Reading the interface of a nanobody against a DUF4186 protein

The surface this nanobody covers is largely helical, a mix of hydrophobic and polar side chains from several stretches of a bacterial DUF4186 domain-containing protein. None of these binders has been made or tested, so the structures and binding effects are all predictions.

Target: MTIPPRSDPSFQEMMAQRLTALQGSAFRRKFRLSSKLCTYVQQKGIKTIEDHATTFIKQRLQPAFPPKDGKQTPYKGHPVFVAQHATATCCRSCLQKWHHIPKGQTLTDAEVTYIVAFILIWIQHNISSSQPPPLNAP

Starting nanobody: QVQLVESGGGLVQAGDSLRLSCAASGRINSLYTLGWFRQAPGKERERVASISGSGGSTDYADSVKGRFTISRDNAKRTLYLQMNTLKPEDTAVYYCAAELASVFIYWGQGTQVTVSS

Backbone model:
């Protein structure tokens, strides 16, 4: 899989198309970030969440044959875990089915970057808009 | 899916003020860090100022500290750059940018600022 640079319109279009396809799944579209998890994202900052996501993907999914096939990602406890289930980046079978990343090979750095991008985009789309920060507050 | 459109550029005299605006549309919210960059002819694009999604964290290039102020209005989805005490070396095309961590960066088309001596 070739992943275009982050500013490339084709990468942005591909991400939008795949996010739209995921909305066709009743299971995937039901996931939401709780108020507690939204607060966690806002307090930690999106760069820290990106670092957490990268660590989790590398530890749990990057090996060619991760343990606990199909059960690599918890359902709660971190906004990244919720996002992984919503974006079908939660296990190697889901990555193959929804993202065309084959099982049986170690994830490349480009594939890790792609997966993390999906996680962060979903979090960004699903952060609560009912609590916007004050414009000039520290 | 994020679009950025700058406005407010023009020709001014040294010492004048200008206020640049950047209207954002699409799926942009408080998780994006917004910023202003500029590019003078024959030079590389440089960061001028950035502001976090909450508006509580700002950062400025040394060359503009004390003269320029970045702000954002999340309700209007607009980013501003107040430029005071303009100098001829501030002459450049100014670009609005929106960054989501290291995964995306979106750019506006730019607005020309020209400061005559």
């Amino acid at each position: 899989m070739t992943i275009p640079p982050r500013s490339d319109p084709s990468f942005q279009e591909m991400m939008a198309q795949r996010l739209t396809a995921l909305q066709g799944s009743a299971f995937r579209r039901k996931f939401r970030l709780s108020s507690k998890l939204c607060t966690y994202v806002q307090q930690k900052g999106i760069k820290t969440i990106e670092d957490h996501a990268t660590t989790f993907i590398k530890q749990r999914l990057q090996p060619a044959f991760p343990p606990k096939d199909g059960k690599q990602t918890p359902y709660k406890g971190h906004p990244v875990f919720v996002a992984q289930h919503a974006t079908a980046t939660c296990c190697r079978s889901c990555l193959q089915k929804w993202h065309h990343i084959p099982k049986g090979q170690t994830l490349t750095d480009a594939e890790v970057t792609y997966i993390v991008a999906f996680i962060l985009i979903w979090i960004q789309h699903n952060i609560s808009s009912s609590q916007p920060p004050p414009l000039n507050a520290p | 899916q994020v679009q950025l459109v700058e406005s407010g550029g023009g020709l001014v005299q040294a010492g004048d003020s200008l206020r640049l605006s950047c209207a954002a549309s699409g799926r942009i919210n408080s998780l994006y860090t917004l910023g202003w960059f500029r590019q003078a002819p024959g030079k590389e694009r440089e960061r001028v100022a950035s502001i976090s999604g909450s508006g509580g964290s700002t950062d400025y290039a040394d060359s503009v500290k004390g003269r320029f102020t970045i702000s954002r209005d999340n309700a209007k989805r607009t980013l501003y750059l107040q430029m005071n005490t303009l100098k001829p070396e501030d002459t450049a095309v100014y670009y609005c940018a929106a960054e989501l961590a290291s995964v995306f960066i979106y750019w506006g088309q730019g607005t020309q600022v020209t400061v005559s001596s």

Numbering runs sequentially along each chain, without an antibody scheme. Mutations are always in the binder. Each mutant is built on and compared with the reference, the best design so far, which is initially the starting nanobody.

The model suggests that I to N at position 105 leaves affinity far lower than before. In CDR3, I105 rests against the target's R6 and S7, and the mutant has no reliable pose. Asparagine is similar in size but polar, so the loss of hydrophobic surface is a plausible cause.

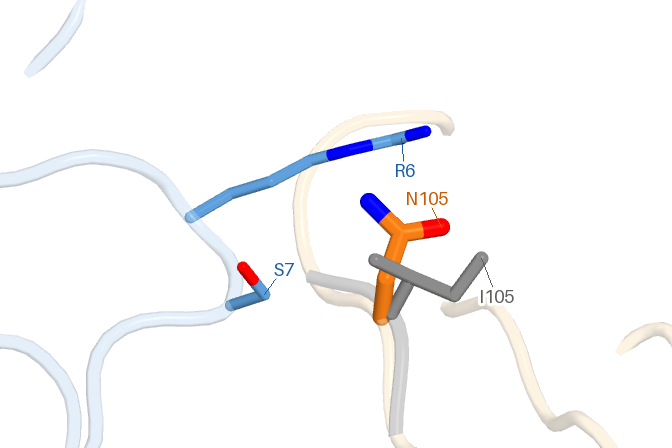
I to N at position 105, overlaid on the earlier pose by target R6 and S7, with the old side chain gray, the new one orange and target residues blue. Here and below, any dashes link polar atoms that lie close in one sampled model; only those that persist from model to model count as bonds in the text.

The predicted effect of A to K at position 101 on binding is strongly negative. This CDR3 alanine lies against target I46 and E50, with its backbone hydrogen-bonded to R6. Lysine might pair with E50 in principle, but no convincing pose emerges, which suggests its long, charged side chain fits poorly.

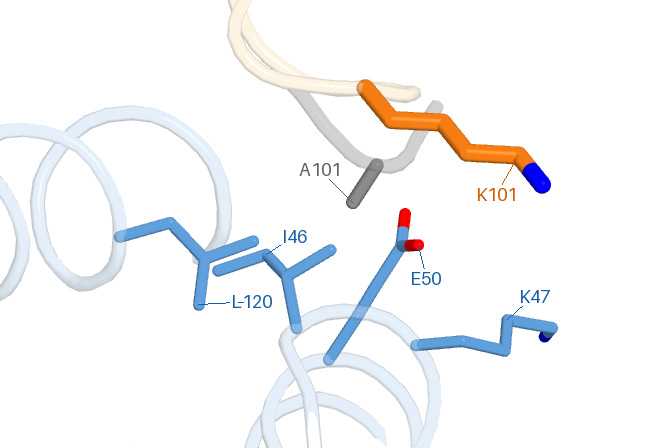
A to K at position 101, with target I46, K47, E50 and L120.

Our model estimates that L to T at position 31 with L to Y at position 100 sharply diminishes binding. L31 in CDR1 touches target V41, Q124 and I127, while L100 in CDR3 touches I121 and Q124. Both hydrophobic contacts change at once and the pose becomes uncertain, so either mutation could be responsible.

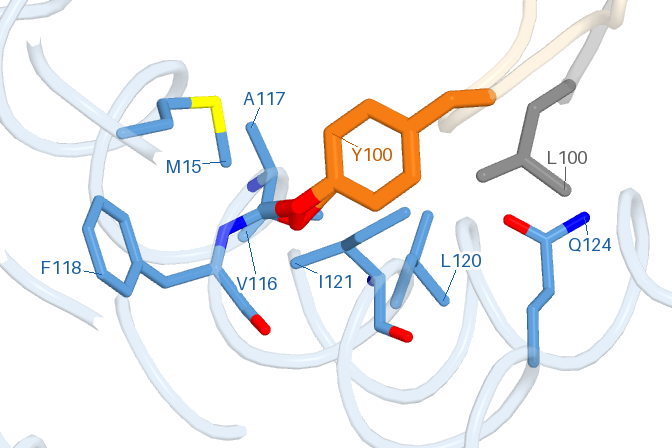
L to Y at position 100, with target residues including L120, I121 and Q124.

The mutant with G to E at position 53 and E to D at position 99 is predicted to be strongly affinity-lowering. G53 in CDR2 has no stable target contact, and E99 in CDR3 only grazes target R6. Such sparse contacts don't explain why the model can no longer place the binder reliably.

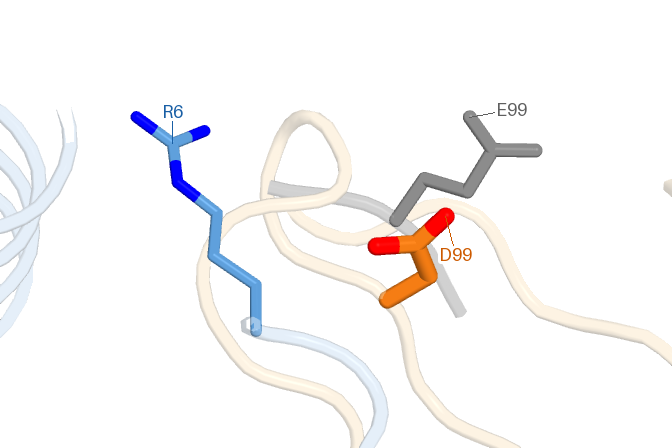
E to D at position 99, with target R6.

The binder is changed by N to V at position 29 and G to S at position 56. What follows for modelled binding is severe impairment, with no dependable pose. N29 in CDR1 makes two hydrogen bonds to target Q124, one to its backbone, and a valine side chain can make neither. G56 in CDR2 has no regular contact, so I suspect the valine, though this pair doesn't isolate it.

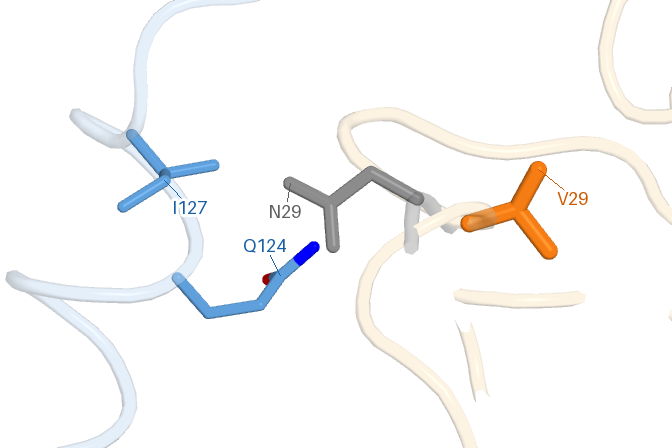
N to V at position 29, overlaid on the earlier pose by target Q124 and I127.

With Y to F at position 32 and A to G at position 101, the predicted interface is better than the reference's. F32 in CDR1 still leans on target Q124 without the hydroxyl. G101 only skims I46, K47 and E50, but the binder shifts so that its L100 gains target I46 and L120 and its V103 gains E50. Removing a methyl may let CDR3 settle more snugly, although the credit can't be divided. This mutant becomes the reference.

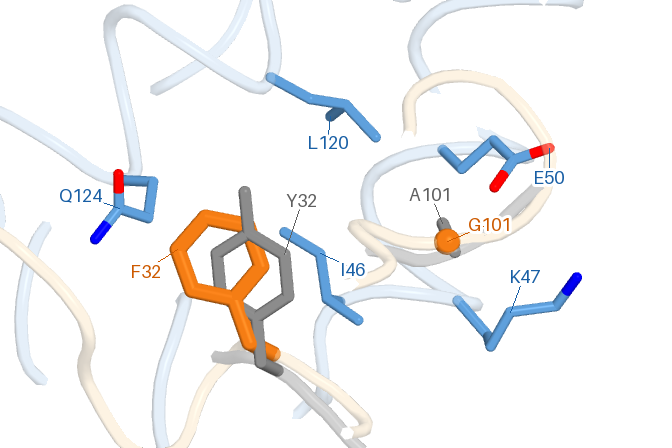
A to G at position 101 and Y to F at position 32, with target I46, K47, E50, L120 and Q124.

The model suggests that G to R at position 26 with I to R at position 28 leaves affinity lower than before. Neither CDR1 arginine finds a lasting contact, and I28's faint touch on target Q124 disappears. As the pose shifts, binder R27 and N29 each lose a hydrogen bond to Q124, and R27 stops resting on H125. The harm seems to come through the neighbors.

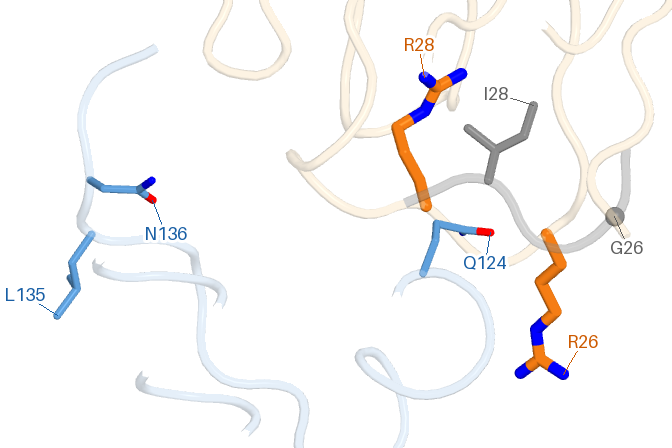
I to R at position 28 and G to R at position 26, with target Q124, L135 and N136.

The computed effect of G to R at position 26, L to K at position 100 and S to R at position 102 is strongly negative. G26 has no stable contact, but L100 sits among target I46, L120, I121 and Q124, and S102 in CDR3 hydrogen-bonds to R6 and E50. No credible pose remains. A charge in the leucine's hydrophobic site looks costly, but the two arginines could contribute too.

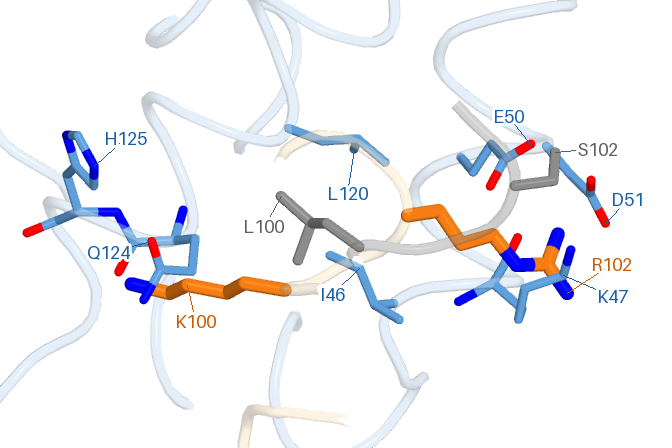
S to R at position 102 and L to K at position 100, overlaid on the earlier pose near target I46, E50 and L120.

Our model estimates that N to Y at position 29 greatly diminishes binding. This time the position changes alone, and again the pose is unresolved. Tyrosine can hydrogen-bond, but its hydroxyl sits at the far end of a ring, probably unable to reproduce the compact amide's bonds to target Q124.

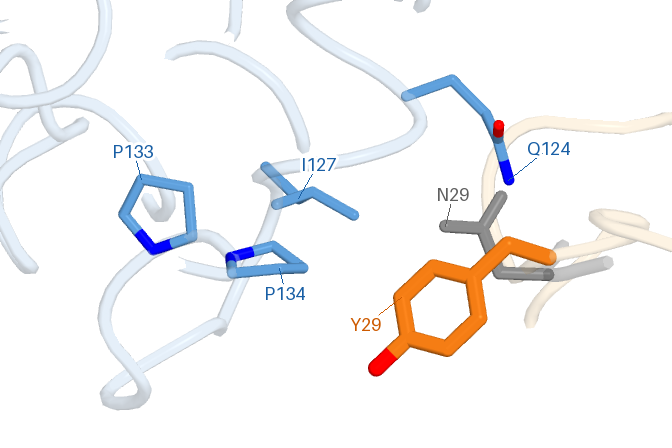
N to Y at position 29, with target Q124, I127, P133 and P134.

The mutant with I to M at position 28, F to W at position 32 and I to L at position 105 is predicted to be strongly affinity-lowering. M28 still grazes target Q124 and W32 still lies against it, but L105 loses the contact with R6. In the shifted pose, binder F104 gains A117 but loses F11, L100 loses I121, and N29 loses a hydrogen bond to Q124. Even conservative swaps can apparently unsettle both loops when combined.

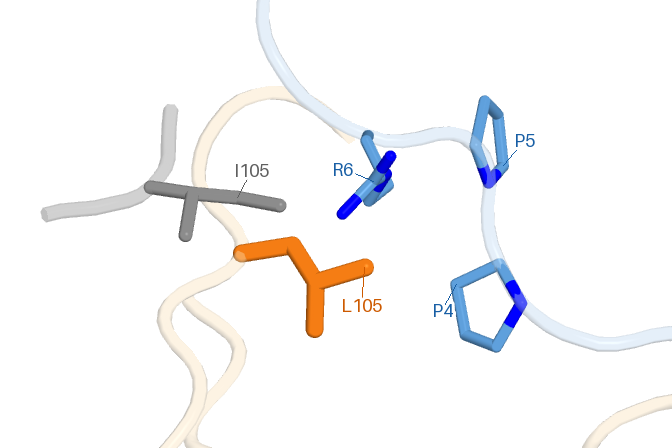
I to L at position 105, with target P4, P5 and R6.

The binder is changed by N to L at position 29. What follows for predicted binding is severe impairment. Leucine is about asparagine's size, yet it keeps no stable target contact, and binder L31 slips off target V41 as the pose moves. Taken with valine and tyrosine, this points to the amide's hydrogen bonds to Q124 as what matters here.

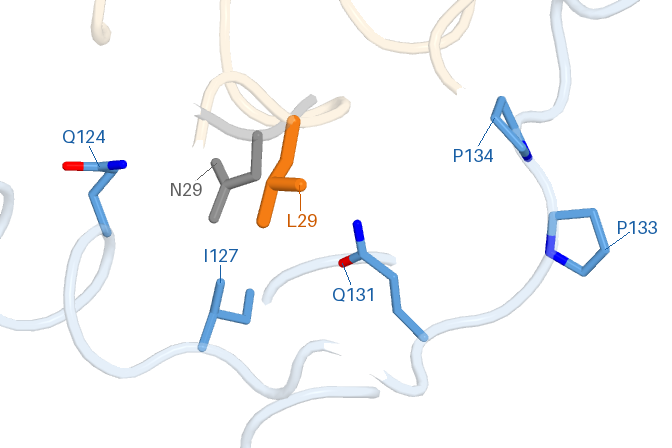
N to L at position 29, with target Q124, I127, Q131, P133 and P134.

With G to D at position 55, the modelled interface is better than the reference's. Neither residue at this CDR2 position holds a target contact, so the contacts don't explain the gain. The aspartate is carried into the new reference.

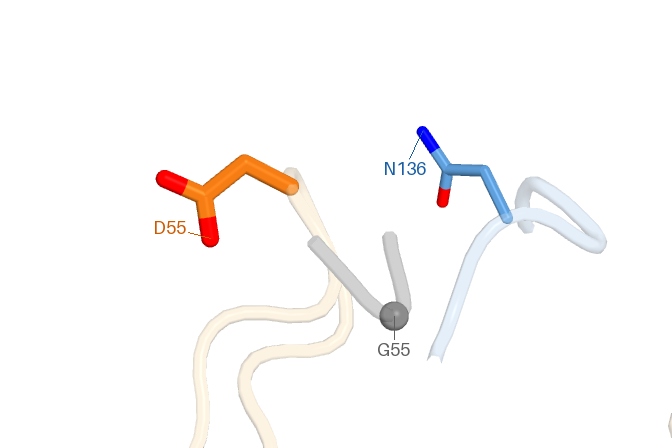
G to D at position 55, with the old binder overlaid on the new pose and target N136 shown.

The model suggests that I to S at position 51 with S to H at position 102 leaves affinity lower than before. H102 keeps the serine's hydrogen bonds to target R6 and E50 and adds packing against K47 and E50, while binder R27 trades one hydrogen bond to H125 for another. None of that looks harmful. Position 51 in CDR2 stays clear of the target, but isoleucine there often supports the nanobody's core, so the cost may be internal.

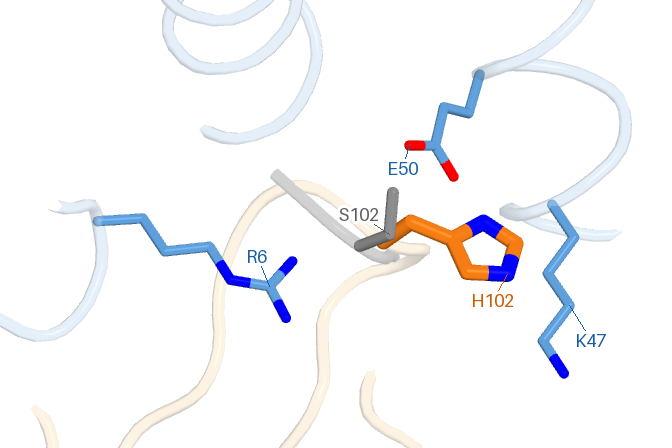
S to H at position 102, with target R6, K47 and E50.

The predicted effect of S to N at position 30, V to I at position 103 and F to V at position 104 is positive. N30 in CDR1 makes a new hydrogen bond to target Q42. In CDR3, I103 keeps E50, T113, V116 and A117 while trading L120 for R6. V104 gives up the phenylalanine's contacts with F11, Q12, M15 and I121 and merely brushes R6.

The pose shifts, with binder I105 taking over M15 and I121 and Y106 reaching M15, though S102 loses its backbone bond to R6. It looks as if neighbors fill the space the ring leaves. No single mutation can take the credit, and all three enter the reference.

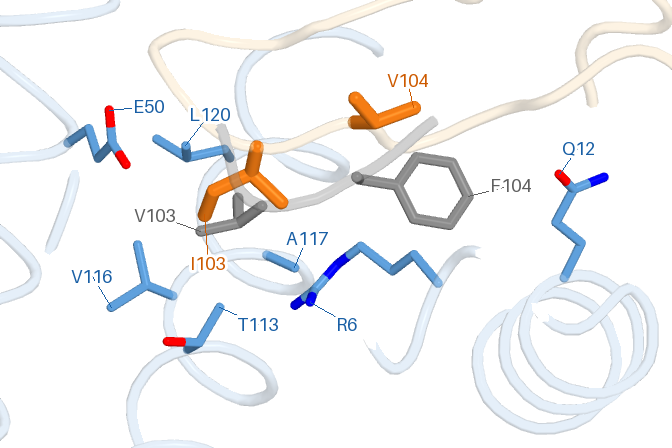
V to I at position 103 and F to V at position 104, with target R6, Q12, E50, T113, V116, A117 and L120.

Our model estimates that L to Y at position 31 diminishes binding. Tyrosine touches the same target residues, V41, Q124 and I127, but the binder moves. Its R27 loses hydrogen bonds to Q124 and the H125 backbone, and N29 no longer packs against Q124. The larger ring probably pushes CDR1 out of place.

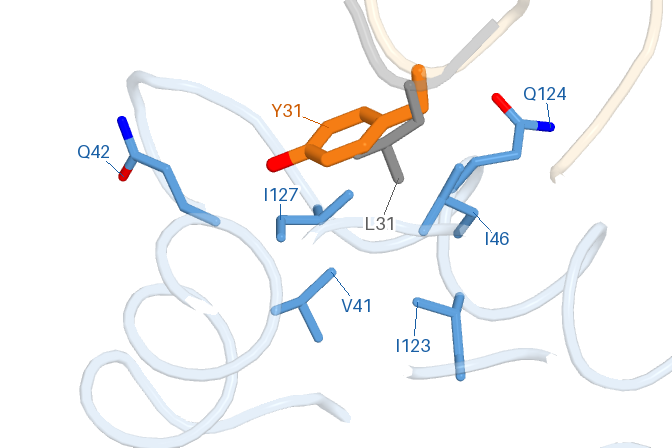
L to Y at position 31, with target residues including V41, Q124 and I127.

The mutant with S to F at position 102 and Y to I at position 106 is predicted to be strongly affinity-lowering, with no trustworthy pose. Phenylalanine lacks the hydroxyl that bonds to target E50, and isoleucine replaces a CDR3 ring lying on Q12 and M15. Either loss could matter.

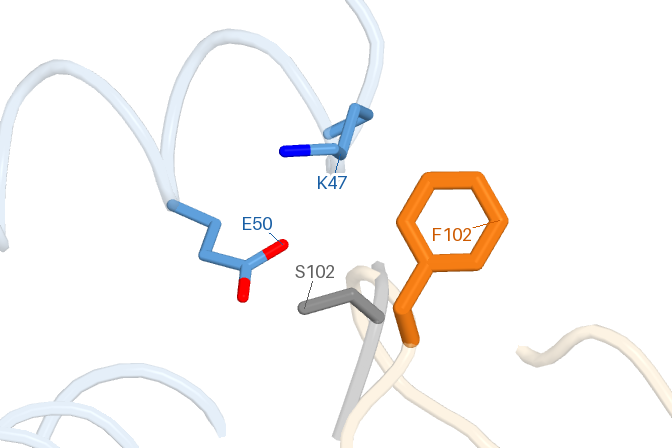
S to F at position 102, overlaid on the earlier pose by target K47 and E50.

The binder is changed by R to D at position 27, L to N at position 31 and G to E at position 101. What follows for computed binding is severe impairment. D27 loses the arginine's hydrogen bonds to target Q124 and H125, only grazing H125. N31 bonds to the Q124 backbone but abandons V41 and I127. The formerly peripheral contacts at 101 give way to a salt bridge with R6, hydrogen bonds to R6 and Q124, and packing on L120 and I121.

The shifted binder also gains contacts with H125 and F11, but its N29 loses a hydrogen bond and packing at Q124, and N30 lets go of Q42. The new contacts apparently can't pay for the disrupted CDR1.

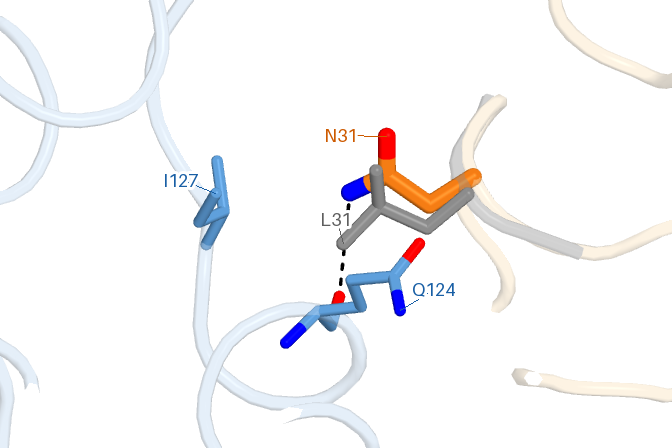
L to N at position 31, with the old binder overlaid on the new pose by target Q124 and I127.

The best design overall carries N30, F32, D55, G101, I103 and V104. It is predicted to bind far better than the start, with a confidently modelled interface.

Final nanobody: QVQLVESGGGLVQAGDSLRLSCAASGRINNLFTLGWFRQAPGKERERVASISGSDGSTDYADSVKGRFTISRDNAKRTLYLQMNTLKPEDTAVYYCAAELGSIVIYWGQGTQVTVSS

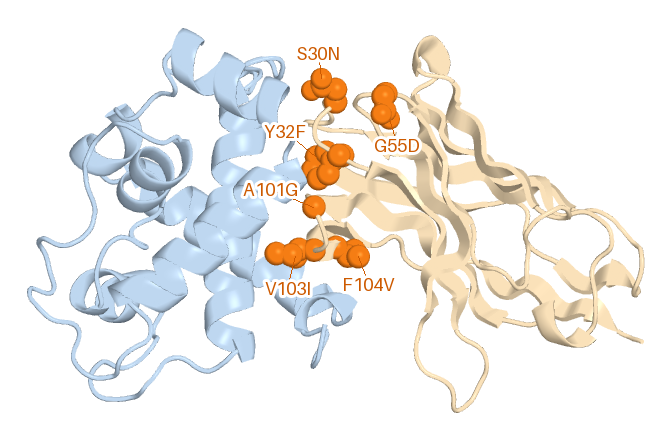
The final complex, with the target pale blue, the binder pale orange and side chains that differ from the start as orange spheres.

So what does this target want? The predictions favor a CDR1 anchored around target Q124, most clearly by the amide of N29. R27 bonds to Q124 and H125, N30 reaches Q42, F32 rests on Q124, and a medium-sized hydrophobic residue at 31 covers V41 and I127.

In CDR3 they favor aliphatic side chains at 100, 103 and 105 over the target's M15, I46, V116, A117, L120 and I121, a tiny residue at 101, and serine at 102 for E50. Y106 and framework W107 cover the area around target Q12. Much of this rests on combined mutations, so individual preferences are tentative.

The predictions argue against replacing N29, a tyrosine at 31, long charged residues at 101 and asparagine at 105. They also discourage chasing a new contact at the expense of the hydrogen bonds around target Q124.